Shaping a minibinder for a cyclic nucleotide-binding domain

A glutamate sits amid leucines, isoleucines and phenylalanines on one face of our target, a cyclic nucleotide-binding domain-containing protein from Thermodesulfobacteriota. A 69-residue minibinder lays two helices across that face. None of these binders has been made or tested; structures and outcomes alike are computed.

Target: MPKNAKFITQDYKEGETLFVQGDTGDYIYIVINGSVEVRKECKGKSECIAKVSSGDILGEMAVLTDEPRCASCVAVEPTRVIMVRDRTLRLALLNNDLPILKPLTSQLIMRFKEAQQQADFYRVKCKKLEQELARLKENLLQFEIQEDN

Starting binder: SDFRRLRRKIDRMTRSLIEALLSLEDDDDDSDNPLIIVIIILMFMALKYARFRIRRRQDAQERAREIRR

The predicted pose of the binder on its target:
Amino acid sequence: MPKNAKFITQDYKEGETLFVQGDTGDYIYIVINGSVEVRKECKGKSECIAKVSSGDILGEMAVLTDEPRCASCVAVEPTRVIMVRDRTLRLALLNNDLPILKPLTSQLIMRFKEAQQQADFYRVKCKKLEQELARLKENLLQFEIQEDN
Amino acid sequence: SDFRRLRRKIDRMTRSLIEALLSLEDDDDDSDNPLIIVIIILMFMALKYARFRIRRRQDAQERAREIRR
């Protein structure tokens, strides 16, 4: 019987949620097989920002940065994951002070945050441009209707 | 071509890493080295970053090809 397991194997059915945006991150997930959609809610709208599968890691940033989940993750087919408790990782980092682990972890976190911020910036900019184009199309359509009168 | 070859290398490394993780899962005692767990997690994060960069390059190349058509 597994009772103090550092790793938990978990199966999710299609449509089941692994974790919700805004929640406290207690686990890191590694996808063994299946597929998971990463969904982010902005201003009341939910958007799929990624789809991940076997070999991908999920939820690591919330555990490593001690911040709320930045997105929700939902299984979109039967999915098997391994869950790693946050305490296991935190204790390993605190109790094993190899000089290279802290700089490597910090560098990787920083590079991921920078890449995510850059992707978010362009996503917002593209949305603004799409909205401006839609407004111009609406104005042109209204002008044509007036001229046909 | 180069992205396909790089993708295969990443897939092989990912499979090896999954096998290593599963080997640690099957250990029922507390003799697991916490350092190995951290290293494996960092490697999954690095592979995730590599896949992210490859996808962005592929998307940029596909957009360029569509414009030429």

The binder's first helix lies against the target's strands, while its second also reaches the target's helices. Every mutation is in the binder, and each mutant is compared with the parent, the best design so far.

Problem: Could R55E weaken the interaction with the target?

Solution: Unlikely; predicted binding stays similar, and the parent stands. R55, on the binder's second helix, only grazes the target's K51. Glutamate might be expected to pair with that lysine, but it makes no lasting contact.

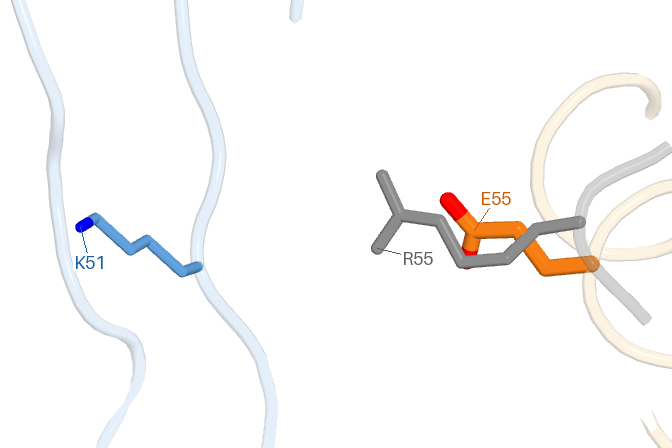
R55E near the target's K51, with the old side chain gray, the new one orange and target residues blue. Here and below, any dashes link polar atoms that lie close in one sampled model; the description keeps to bonds found in a majority of the models.

Problem: Does binding survive T14S intact?

Solution: Yes, and it is predicted to improve, so this mutant becomes the parent. Both side chains rest against the target's G55 from the first helix. Glycine lets a helix come close, and shedding a methyl group may ease the fit. Elsewhere, binder L42 gains the target's L108, while binder L21 and L24 lose their hold on the target's I30 and F7, respectively.

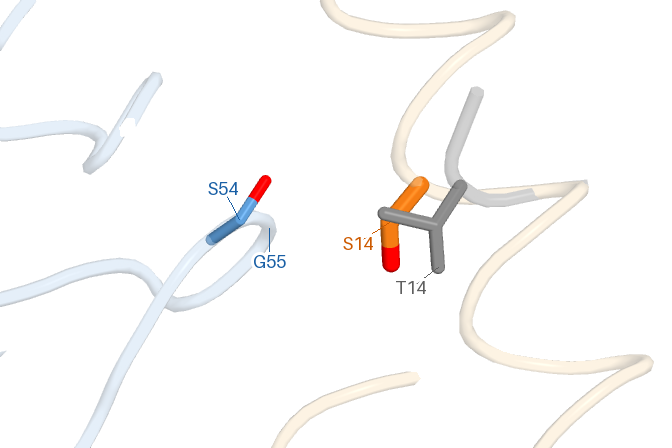
T14S beside the target's S54 and G55.

Problem: I'm tempted to drop V38G from the panel. Would that mean missing a better binder?

Solution: Yes; it is predicted to bind better and becomes the parent. On the second helix, V38 sits against the target's L89, L93 and L101, whereas glycine only skims the area. Removing hydrophobic contact usually costs something, but here the helix may settle differently. Binder I37 gains the target's A92, and binder I41 trades the target's I57 for I28 and L93, although binder P34 and L42 also lose contacts.

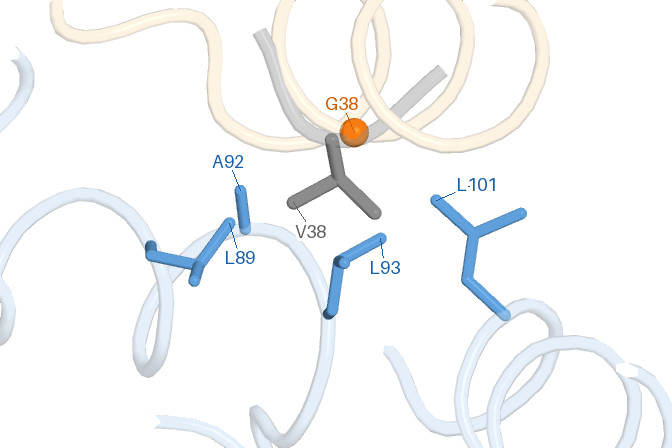
V38G among the target's L89, A92, L93 and L101.

Problem: Is I41V+F44L+D59R likely to gain or lose affinity?

Solution: It is predicted to lose affinity and is set aside. All three positions are on the second helix. I41 reaches the target's I28, L89 and L93, but valine keeps only L89. F44 covers the target's I30, G55 and I57, but leucine keeps only I30. Position 59 makes no steady contact either way. Thinner hydrophobic packing is a plausible cause, though no single mutation can be blamed.

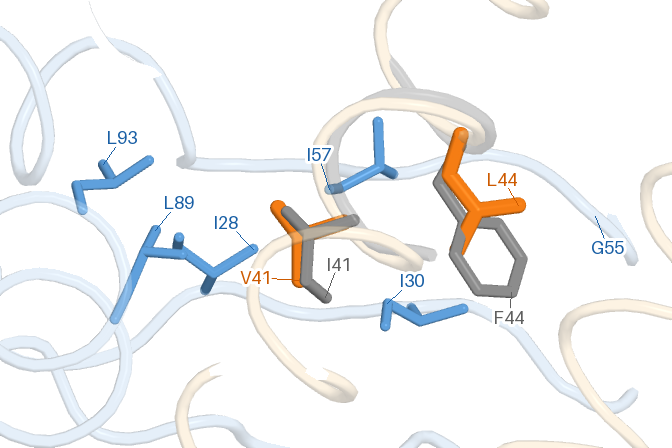
I41V and F44L with the target's I28, I30, G55, I57, L89 and L93.

Problem: Does I18D+P34D+K48R make the binder stick better?

Solution: No, predicted binding is far worse, and the parent stays. The mutant cannot be placed reliably on the target, so only the old contacts can guide us. Binder I18, on the first helix, meets the target's I32, and binder P34, on the second, meets its L98. Binder K48 forms a salt bridge with the target's E60. Aspartates beside greasy residues could be costly, as could arginine's different shape, but these effects cannot be separated.

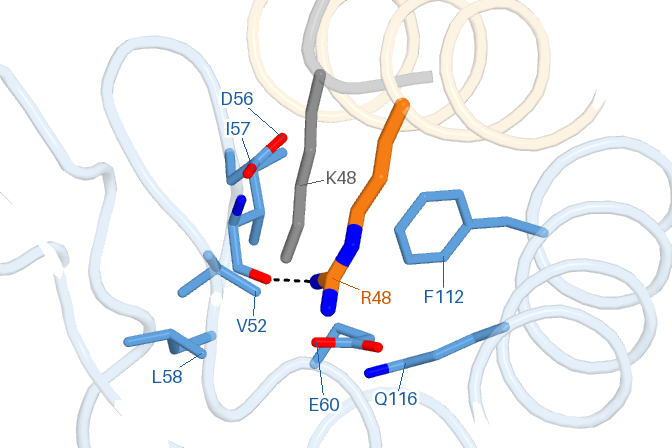
K48R near the target's D56, I57, E60 and F112.

Problem: Could L21M weaken the interaction?

Solution: Unlikely; computed binding is about level, so leucine stays. From the first helix, L21 touches the target's F7 and I82. Flexible methionine keeps both and adds the target's I30, suggesting that either hydrophobic side chain serves this patch adequately.

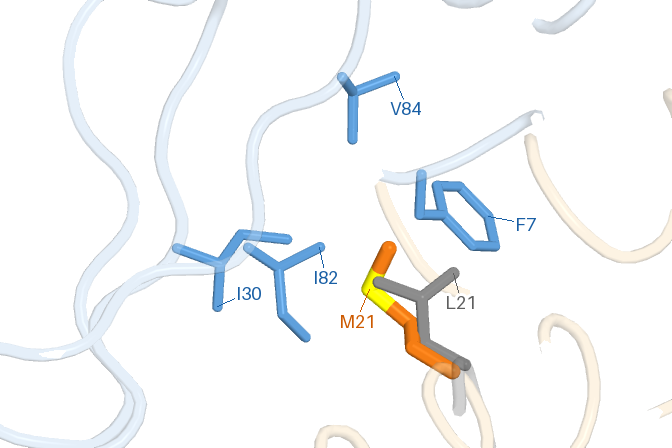
L21M against the target's F7, I30 and I82.

Problem: Does binding come through P34H intact?

Solution: Yes, it is predicted to hold without improving, and the parent is unchanged. At the start of the second helix, proline touches the target's L98, while histidine leans on its L91 instead. Exchanging one leucine contact for another appears to be an even trade.

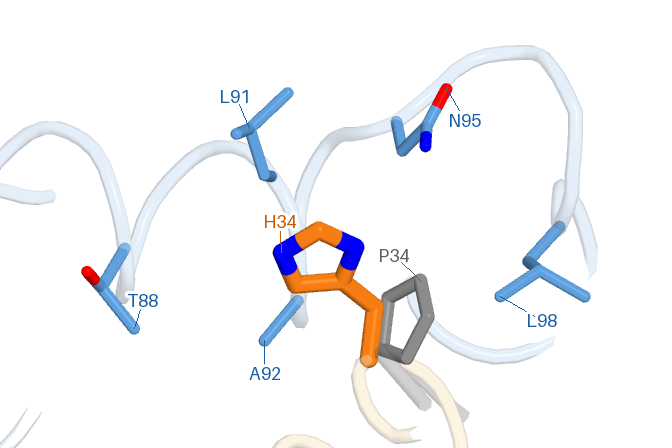
P34H near the target's L91, A92 and L98.

Problem: Would dropping K48L mean missing a better binder?

Solution: No, drop it; predicted binding falls sharply, and no dependable bound arrangement emerges. K48, midway along the second helix, pairs with the target's E60, hydrogen-bonds to the backbone of its I57, and lays its carbon chain against I57 and F112. Leucine is greasy but can make neither polar bond. This lone mutation marks the lysine as important, probably because it satisfies polar groups that the interface would otherwise bury unpaired.

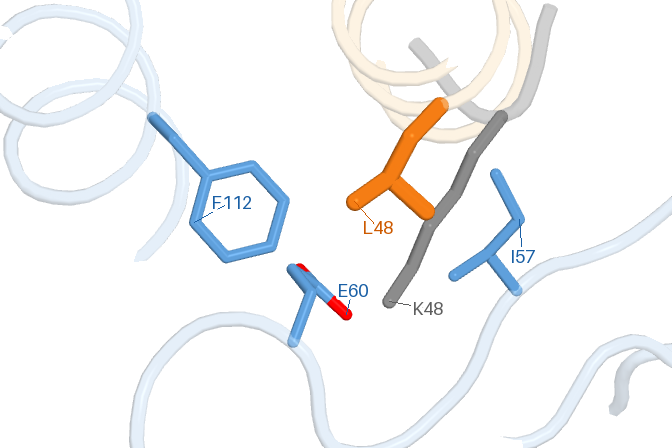
K48L beside the target's I57, E60 and F112.

Problem: Assess whether L42V is likely to gain or lose affinity.

Solution: Likely neither; predicted affinity holds, and the parent is kept. On the second helix, L42 nestles against the target's L93, L101 and T105. The shorter valine merely brushes them, so snug packing here seems dispensable.

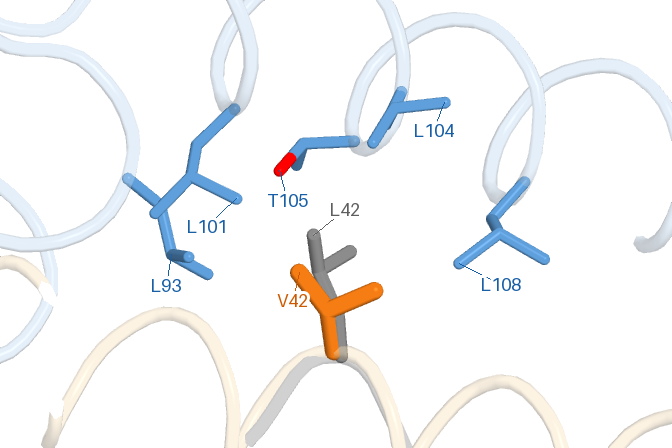
L42V facing the target's L93, L101, T105 and L108.

Problem: In your view, does Y49W help the binder stick?

Solution: No, modelled binding stays roughly where it was, so the parent stands. Y49, on the second helix, lies against the target's L108, R111 and F112. Tryptophan swaps L108 for A115, while binder F52 loses the target's F112 and Q116, and binder R56 loses its A119. The bigger ring may gain contact at its neighbours' expense.

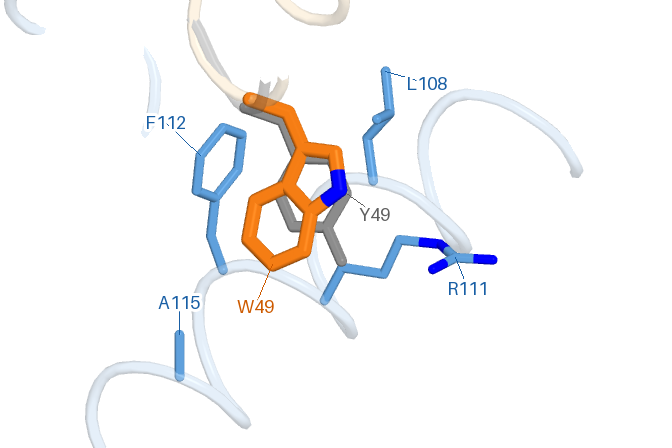
Y49W with the target's L108, R111, F112 and A115.

Problem: Could S14L weaken the interaction?

Solution: Yes, the prediction is weaker binding, and serine stays. Leucine still touches the target's G55, but binder R51 loses its hydrogen bond to that glycine's backbone. Since serine also outdoes threonine, bulk here probably hinders a close approach.

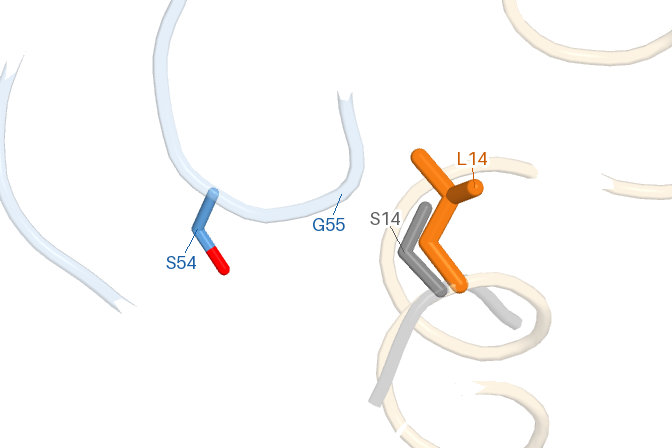
S14L beside the target's S54 and G55.

Problem: Does binding survive L42W intact?

Solution: Yes, predicted binding is much the same, and leucine is retained. Tryptophan leaves the target's L93 and L101, keeps T105, reaches L104 and L108, and hydrogen-bonds to the backbone of L104. With valine also tolerated, this position seems to accept hydrophobic side chains of quite different sizes.

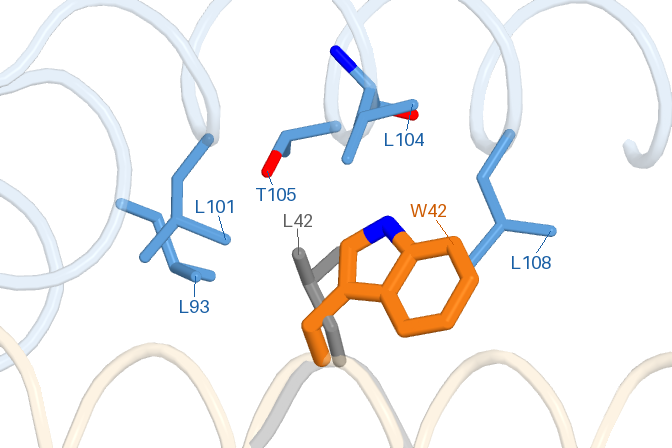
L42W near the target's L101, L104, T105 and L108.

Problem: If I drop S14P, do I miss a better binder?

Solution: No; binding is predicted to decline, so the parent stays. Proline keeps serine's contact with the target's G55, but binder L42 loses the target's L101 and binder M45 loses its I57. Proline lacks the backbone hydrogen a helix needs, so it may distort the first helix and shift the second. Compactness alone seems insufficient.

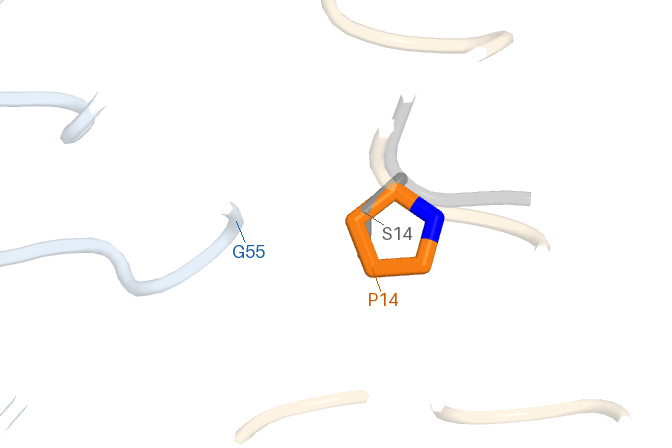
S14P beside the target's G55.

Problem: Should we expect R7Q to gain or lose affinity?

Solution: Neither; computed affinity is about unchanged, as is our choice of parent. Early in the first helix, neither arginine nor glutamine holds steady contact with the target, which may be why the charge matters little. Binder M45 loses the target's I57 without evident cost.

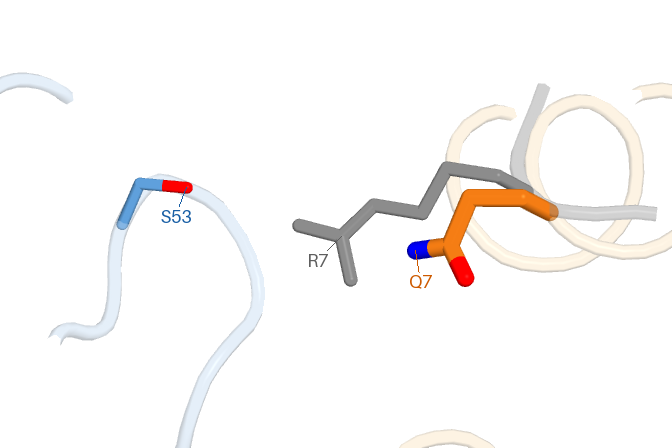
R7Q near the target's S53.

Problem: Does L24Q make the binder stick better?

Solution: No, predicted binding stays about the same, and the parent remains. Near the end of the first helix, L24 only grazes the target's K6 and F7, and glutamine just grazes F7. So marginal a position presumably has little hydrophobic contact to lose.

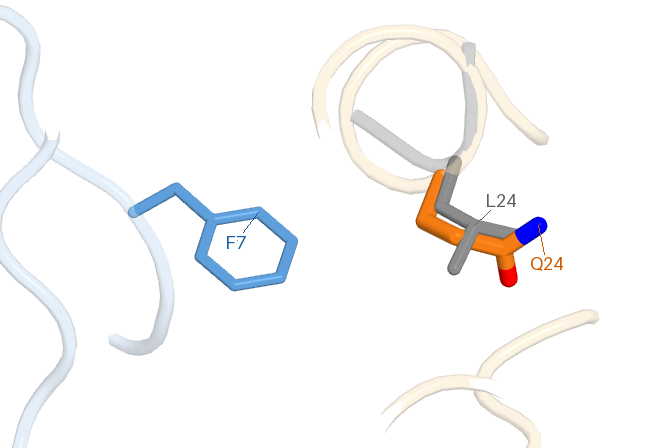
L24Q beside the target's F7.

Problem: Could D27A+P34Y+Y49Q weaken the interaction?

Solution: Unlikely; it is predicted to strengthen it, and this mutant becomes the parent. In the binder's loop, D27 has no steady contact, whereas A27 hydrogen-bonds through its backbone to the target's K6, and binder D29 gains a salt bridge to that lysine. Where P34 touches the target's L98, tyrosine spreads across its K6, T88, L91 and A92. Q49 gives up tyrosine's packing against the target's L108 and R111, keeps F112, and hydrogen-bonds to the backbone of L108. Any of these could help, and none is tried alone.

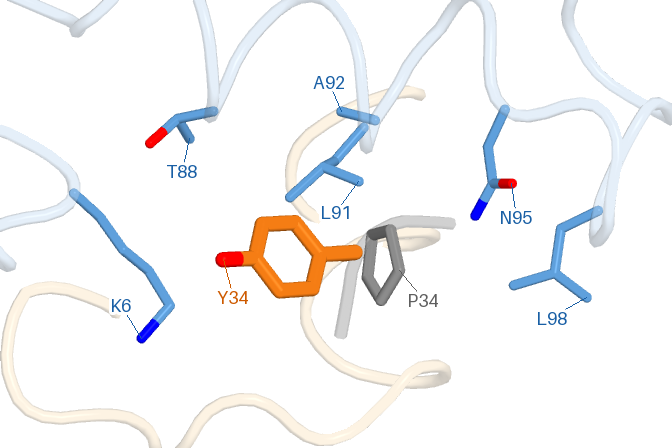
P34Y with the target's K6, T88, L91, A92 and L98.

The best design overall carries T14S+D27A+P34Y+V38G+Y49Q. It is predicted to bind far better than the starting binder, and its interface is modelled with confidence.

Final binder: SDFRRLRRKIDRMSRSLIEALLSLEDADDDSDNYLIIGIIILMFMALKQARFRIRRRQDAQERAREIRR

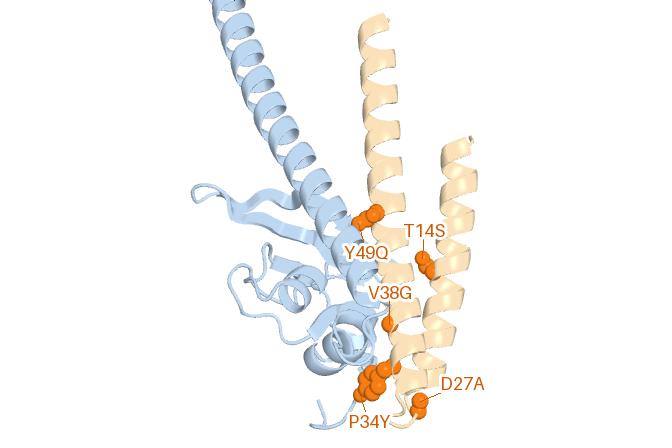
The final complex, with the target pale blue, the binder pale orange and side chains that differ from the start as orange spheres.

What does this target want? The predictions favor a lysine at binder position 48, meeting the target's E60 and I57 backbone, surrounded by hydrophobic packing. Binder I41, F44 and M45 supply that packing over the target's I28, I30, I57, L64, L89 and L93. Binder I18, L21 and L22 cover the target's F7, I32 and I82, while farther along, binder R51 bonds to its G55 and D56 and binder F52 rests on its A115, Q116 and A119.

The predictions also favor small residues at two binder positions: serine at 14 and glycine at 38. As a set, they favor alanine at 27, tyrosine at 34 and glutamine at 49, which engage the target's K6 and helices. Binder positions 21 and 42 accept other hydrophobic side chains, and the polar changes at 7, 24 and 55 make little difference.

They argue against leucine at 48 and against bulk or proline at 14. With less certainty, because the mutations come in groups, they also argue against shrinking 41 and 44, and against combining aspartates at 18 and 34 with arginine at 48.